User: How does a nanobody grip a site where greasy and aromatic side chains lie beside acidic ones? The target is a CHC2-type zinc finger domain-containing protein from Prevotella sp. HMSC073D09.

Target: MTLDEIKAISIKDYLGSMSIYPIKNYGYYGMYKSPFRNEHTPSFKVDYNQNLWYDFALDEGGSLIDLVMKLHRDIQ

Starting nanobody: QVQLQESGGGLVQAGGSLRLSCAASGGLFGLLVVGWFRQAPGKEREFVAASFQMKDKTYYADSVRGRFTISRDNAKNTVYLEMNSLKPEDTAVYYCAASRNARGGGYSPEDYKFWGQGTQVTVSS

Here is the predicted structure of the unmutated complex.
């Protein structure tokens, strides 16, 4: 699998493979409970068109690769 | 490495309009906080406006609120500053600035890592 093919994998589908679904959809983006912590109010935005995420509690965002890397670090 | 190129500056009569463009390359455009600053001769660089698309936020200095509008075109990786009702006091070099993470809220030049070379705006009376 090439780097370009990995970049094309949607964050929505990746999260869905882990049974993580949006709490609320706004068309081109969805709001999720953050995959980095247990929380009640969704604070994790996924932009489906740009395939980017942003965590409002951490004030941090990234690509799918950034998401996978951060989840791997947290699992340790 | 993000690179920024401003364009659209020039000479305009008071009350006129200009649109500045800031083309970005070398980064994840959707994650960039993009700001406009200006510097008149003998003055410090001052904040004009900023856009943080992922937060769905735009910010304006009080001196330009209601006259200037910041917007984006994601297909072109470009941020625009539409300047209306221009005054001689708006005369300055306008700089585009960007950062992936502007933790200070984006109002200070220190919040931005990447800078363009500037474009001159001159408003005649």

Reply: It has to cover nonpolar surface while giving nearby charges partners or water. Initially, binder L28 and L31 in CDR1 rest on target L52. In CDR2, binder F52, M54 and K55 meet target Y54, and K55 pairs with target D59. Numbering is sequential along each chain, not an antibody scheme. All structures and outcomes here are computed, not measured.

User: Tell me what swapping N to H at position 101 does to affinity.

Reply: It leaves predicted affinity about unchanged. This CDR3 residue goes from grazing target D59 to hydrogen bonding with its backbone, while binder M54 loses contact with target D47. The starting design remains the reference.

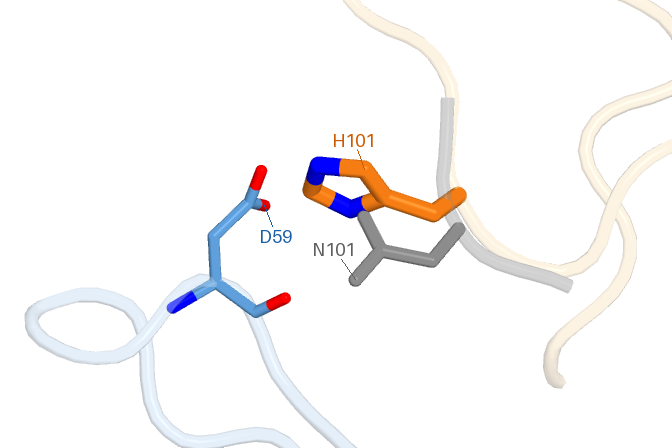
N to H at position 101 near target D59, with the old side chain gray, the new one orange and target residues blue. These views use one predicted model apiece and draw its polar contacts as dashes; the discussion ignores those that don't recur across predictions.

User: Does K to R at position 55 strengthen binding?

Reply: Yes, stronger binding is predicted. Arginine keeps lysine's contacts with target Y54 and F56 and its salt bridge to D59, and adds a hydrogen bond to the F56 backbone. Its broad guanidinium group probably serves several partners at once. This candidate becomes the reference.

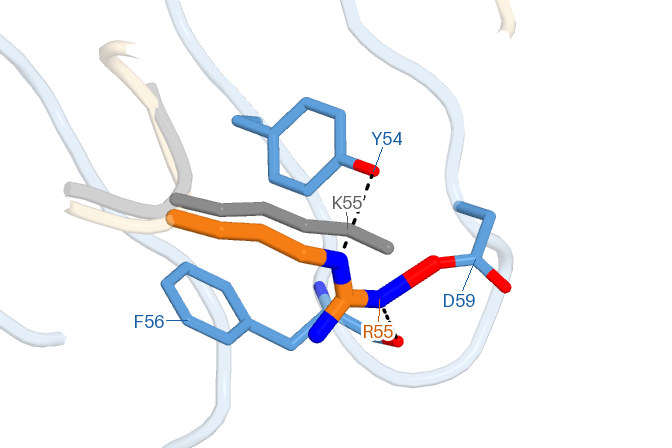
K to R at position 55, with target Y54, F56 and D59.

User: G to Y at position 30, L to W at 31 and R to H at 55: good idea or bad?

Reply: Bad; predicted binding drops sharply, with no reliable pose. Bulky rings may crowd CDR1, where binder L31 fits against target L52, G61 and G62. Histidine, shorter and mostly neutral, is also a doubtful partner for target D59.

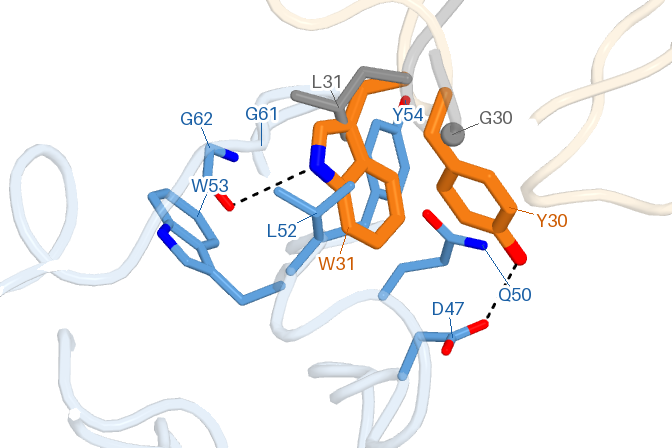
L to W at position 31 and G to Y at 30, with target Q50, L52, G61 and G62.

User: Your verdict on L to T at position 28, F to L at 29 and R to K at 55?

Reply: A major hindrance in the prediction, which finds no convincing placement. Lysine is tolerated in the starting design, so the CDR1 swaps probably contribute. Threonine offers less nonpolar surface than binder L28 lays on target L52.

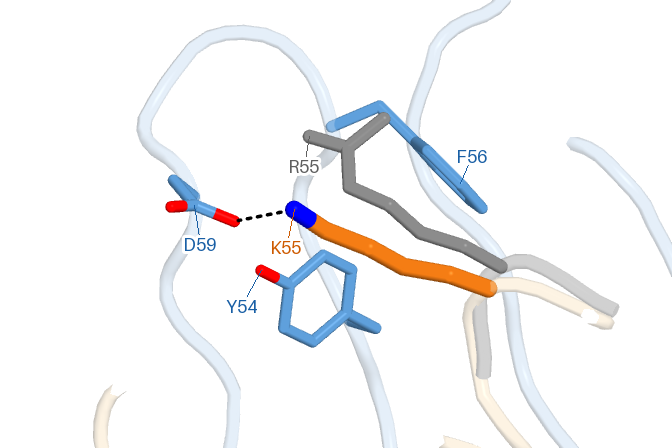
R to K at position 55, with target Y54, F56 and D59.

User: Claim: F to N at position 52, R to K at 55 and K to E at 113 make a better binder. Agree?

Reply: Disagree; it is predicted to bind far worse, with no dependable pose. The binder gives up the ring touching target Y54, and arginine with its extra hydrogen bond. Binder K113 in CDR3 has no steady contact, so that swap's part is unclear.

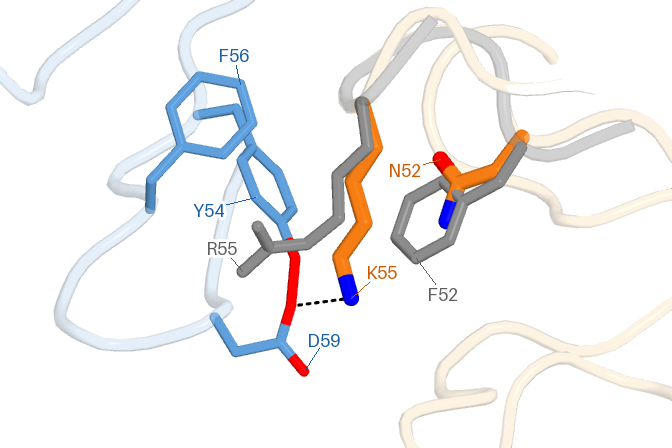
R to K at position 55 and F to N at 52, with target Y54, F56 and D59.

User: Thinking about M to I at position 54. Worth it?

Reply: Probably not; binding is predicted to fall. Isoleucine keeps the backbone hydrogen bond to target K45 but no longer reaches target L52. Binder F52 and R55 also lose their packing on target Y54. A shorter, branched side chain seems to fit this strand surface less well than flexible methionine.

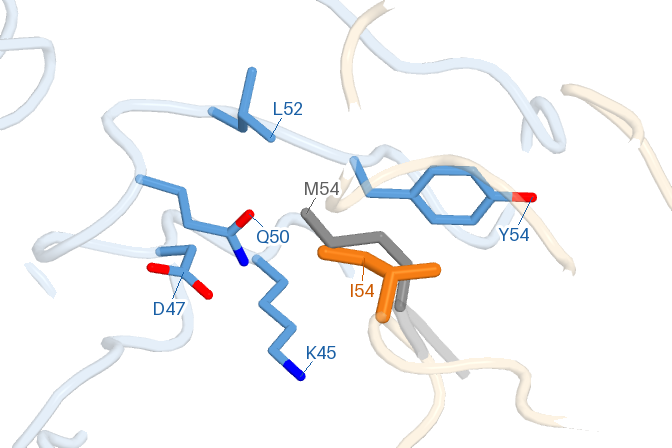
M to I at position 54, with target K45, L52 and Y54.

User: Tell me what G to I at position 30 does to affinity.

Reply: It lowers predicted affinity greatly, leaving the pose uncertain. Binder G30 hydrogen bonds to target Q50 through its backbone. Isoleucine may lack room there, or resist a loop shape that glycine allows.

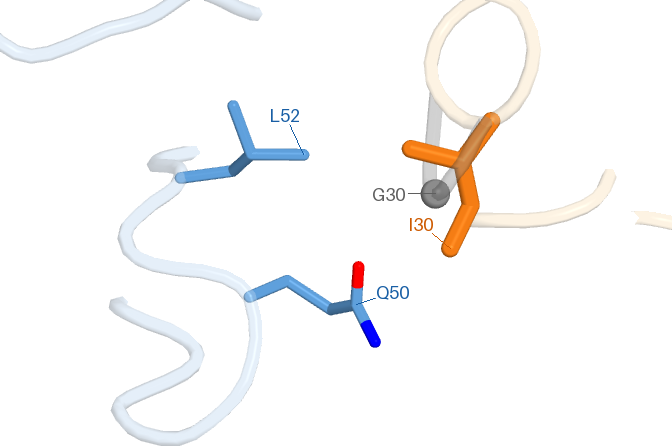
G to I at position 30, with target Q50 and L52.

User: Do F to I at position 29, M to R at 54 and R to F at 55 beat the reference?

Reply: No, modelled binding weakens severely, and no clear pose emerges. Phenylalanine cannot form the salt bridge to target D59, and arginine at 54 would bring positive charge near target K45. Either could matter.

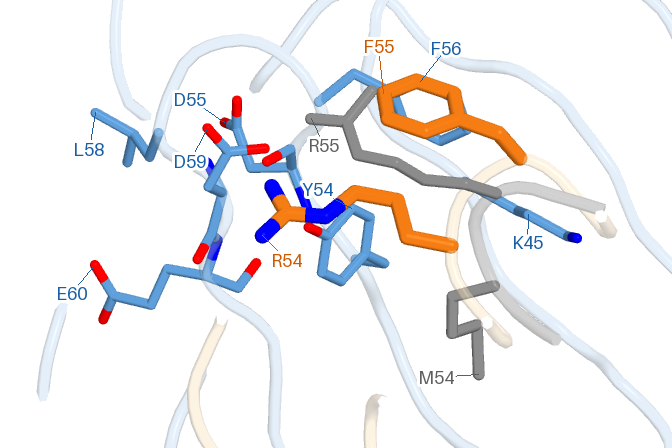
M to R at position 54 and R to F at 55, laid onto the earlier pose, with target K45, Y54, F56 and D59.

User: L to Q at position 28, L to F at 31 and M to D at 54: good idea or bad?

Reply: Bad; expected binding falls steeply, without a trustworthy pose. All three original residues touch target L52. Two turn polar or charged and the third grows, which plausibly spoils that nonpolar patch.

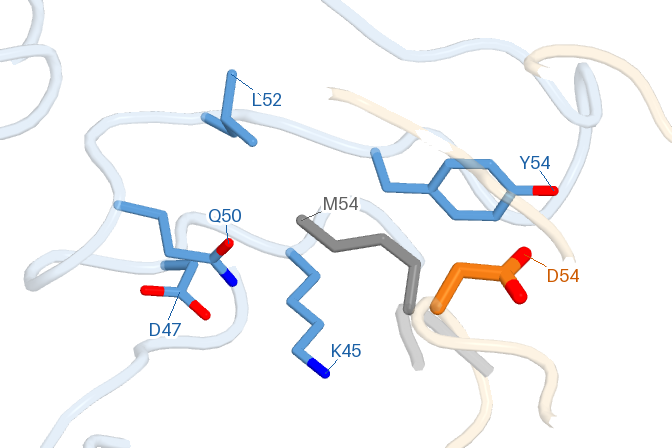
M to D at position 54, laid onto the earlier pose, with target K45, D47, L52 and Y54.

User: Help or hindrance: G to H at position 30, F to M at 52 and R to D at 55?

Reply: A large predicted hindrance, with no settled placement. Aspartate would face target D59 with like charge, though losing the binder's glycine, or its ring against target Y54, may also contribute.

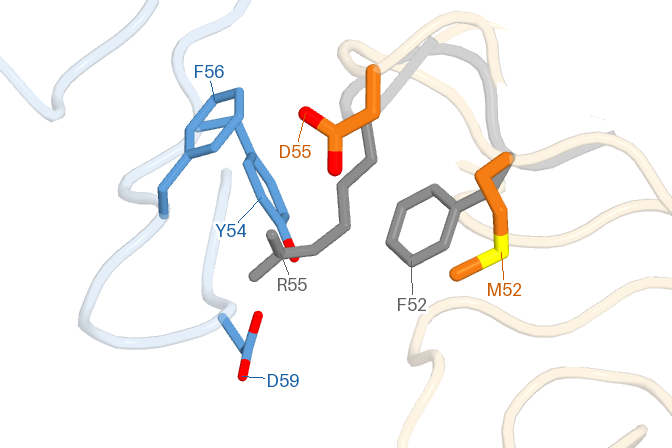
R to D at position 55 and F to M at 52, laid onto the earlier pose, with target Y54, F56 and D59.

User: Claim: F to N at position 29, N to H at 101 and R to K at 103 improve on the reference. Agree?

Reply: Agree; it is predicted to bind far better, in a shifted pose. Binder N29 hydrogen bonds to target Q50, which phenylalanine only brushes. Binder H101 hydrogen bonds to target E60 and lies against G62 and D66. Binder K103 forms a salt bridge with that E60, where arginine has no steady contact. Binder L32 takes over target L52 from L28 and L31.

Better polar pairing may explain the gain, but no single swap can be credited, and histidine alone makes little difference in the starting design. All three carry forward into the new reference.

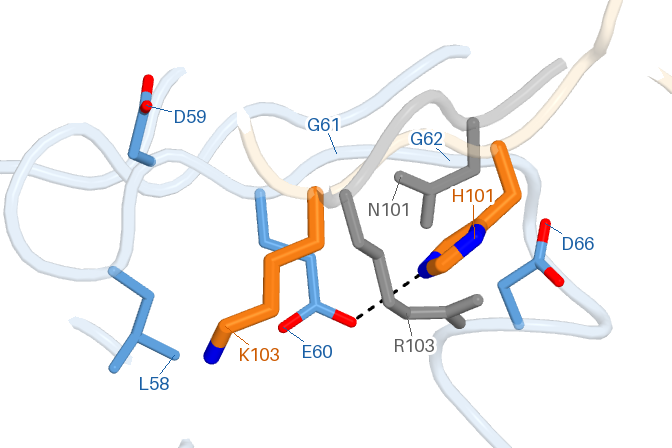
N to H at position 101 and R to K at 103, with the old binder laid onto the new pose, near target E60, G62 and D66.

User: Thinking about L to T at position 28, R to I at 55 and A to R at 102. Worth it?

Reply: Probably not; predicted binding falls a long way and the pose becomes unreliable. Isoleucine cannot pair with target D59. Binder A102 shares a backbone hydrogen bond with target G61, an approach that may be too close for arginine.

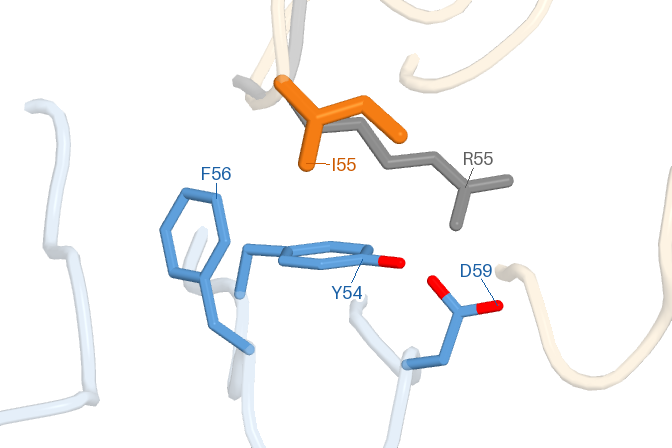
R to I at position 55, with target Y54, F56 and D59.

User: Tell me what Q to K at position 53 does to affinity.

Reply: It lowers it in the prediction. This CDR2 residue still touches target Q50 but loses its hydrogen bond, and binder R55 slips off target F56. Glutamine's amide both donates and accepts hydrogen bonds, which may suit another amide better than lysine does.

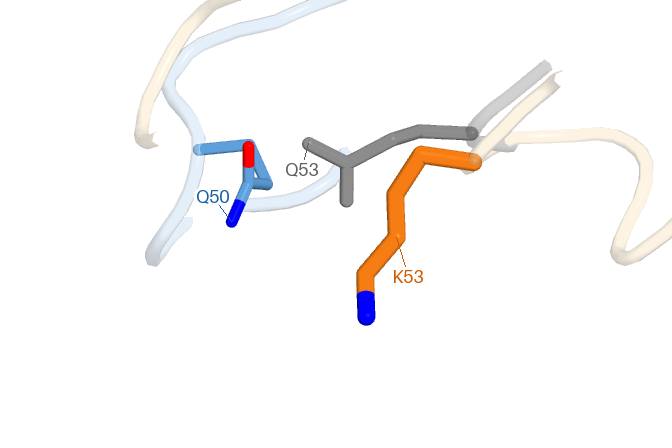
Q to K at position 53, with target Q50.

User: Does F to H at position 52 bring stronger binding?

Reply: No; predicted binding roughly matches the reference, which stays. Histidine touches target Y54, which phenylalanine no longer steadily does. However, binder Q53 loses its hydrogen bond to target Q50, and binder K103 its salt bridge to target E60. The changes may cancel.

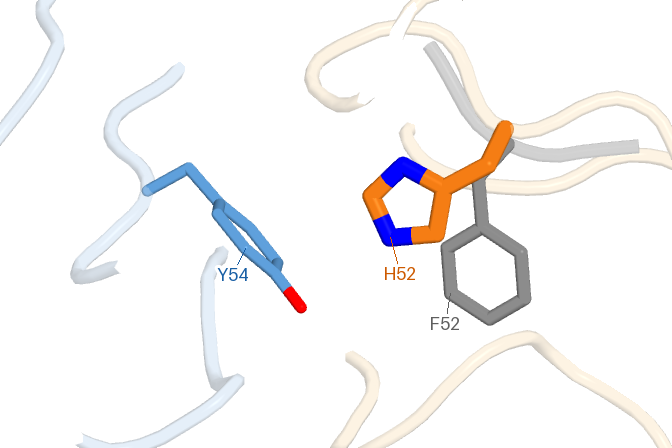
F to H at position 52, with target Y54.

User: N to P at position 29, R to N at 55 and R to I at 100: good idea or bad?

Reply: Bad; computed binding drops heavily, with no credible pose. Proline lacks the amide side chain that meets target Q50, and asparagine has no charge for target D59. Binder R100 only skims the target, so its part is unclear.

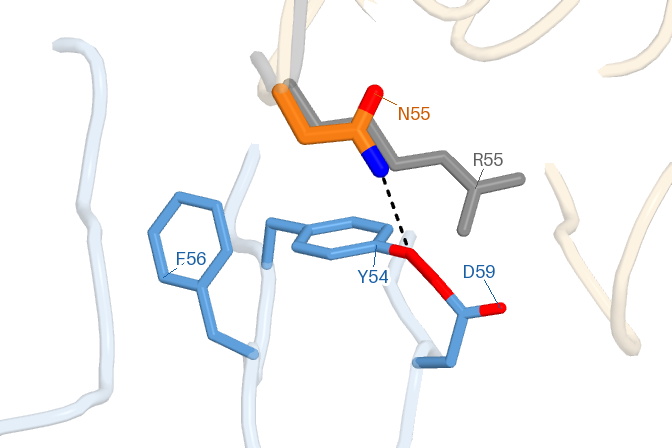
R to N at position 55, with target Y54, F56 and D59.

User: Your verdict on G to D at position 30, R to G at 55 and A to G at 102?

Reply: A serious hindrance, as predicted, with the placement unresolved. Nothing remains at binder position 55 to reach target Y54, F56 or D59. Aspartate may crowd CDR1 and glycine loosen CDR3, but these effects cannot be separated.

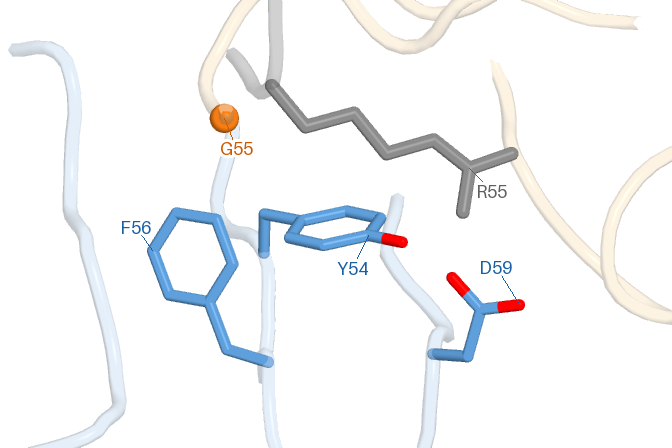
R to G at position 55, with target Y54, F56 and D59.

User: Which design comes out best, and what does this target want?

Reply: The best carries F to N at position 29, K to R at 55, N to H at 101 and R to K at 103. It is predicted to bind far better than the start, with a confidently modelled interface.

Final nanobody: QVQLQESGGGLVQAGGSLRLSCAASGGLNGLLVVGWFRQAPGKEREFVAASFQMRDKTYYADSVRGRFTISRDNAKNTVYLEMNSLKPEDTAVYYCAASRHAKGGGYSPEDYKFWGQGTQVTVSS

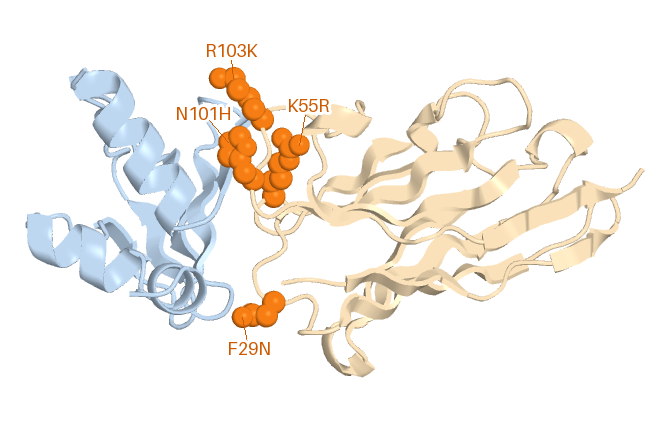
The final complex, with the target pale blue, the binder pale orange and side chains that differ from the start as orange spheres.

The predictions favor a nonpolar center, with binder L32 and flexible M54 covering target L52 and Y54, and arginine at 55 spanning target Y54, F56 and D59. On one flank, they favor amides at binder 29 and 53 and glycine at 30, all meeting target Q50. On the other, binder H101 and K103 engage target E60, while the backbones of binder A102 and G104 bond to target G61 and D59. Support for N29, H101 and K103 comes only as a set.

They disfavor isoleucine at binder 30 or 54 and lysine at 53. Every candidate that replaces G30 or removes the positive charge at 55 fares far worse, although nearly all carry other swaps too.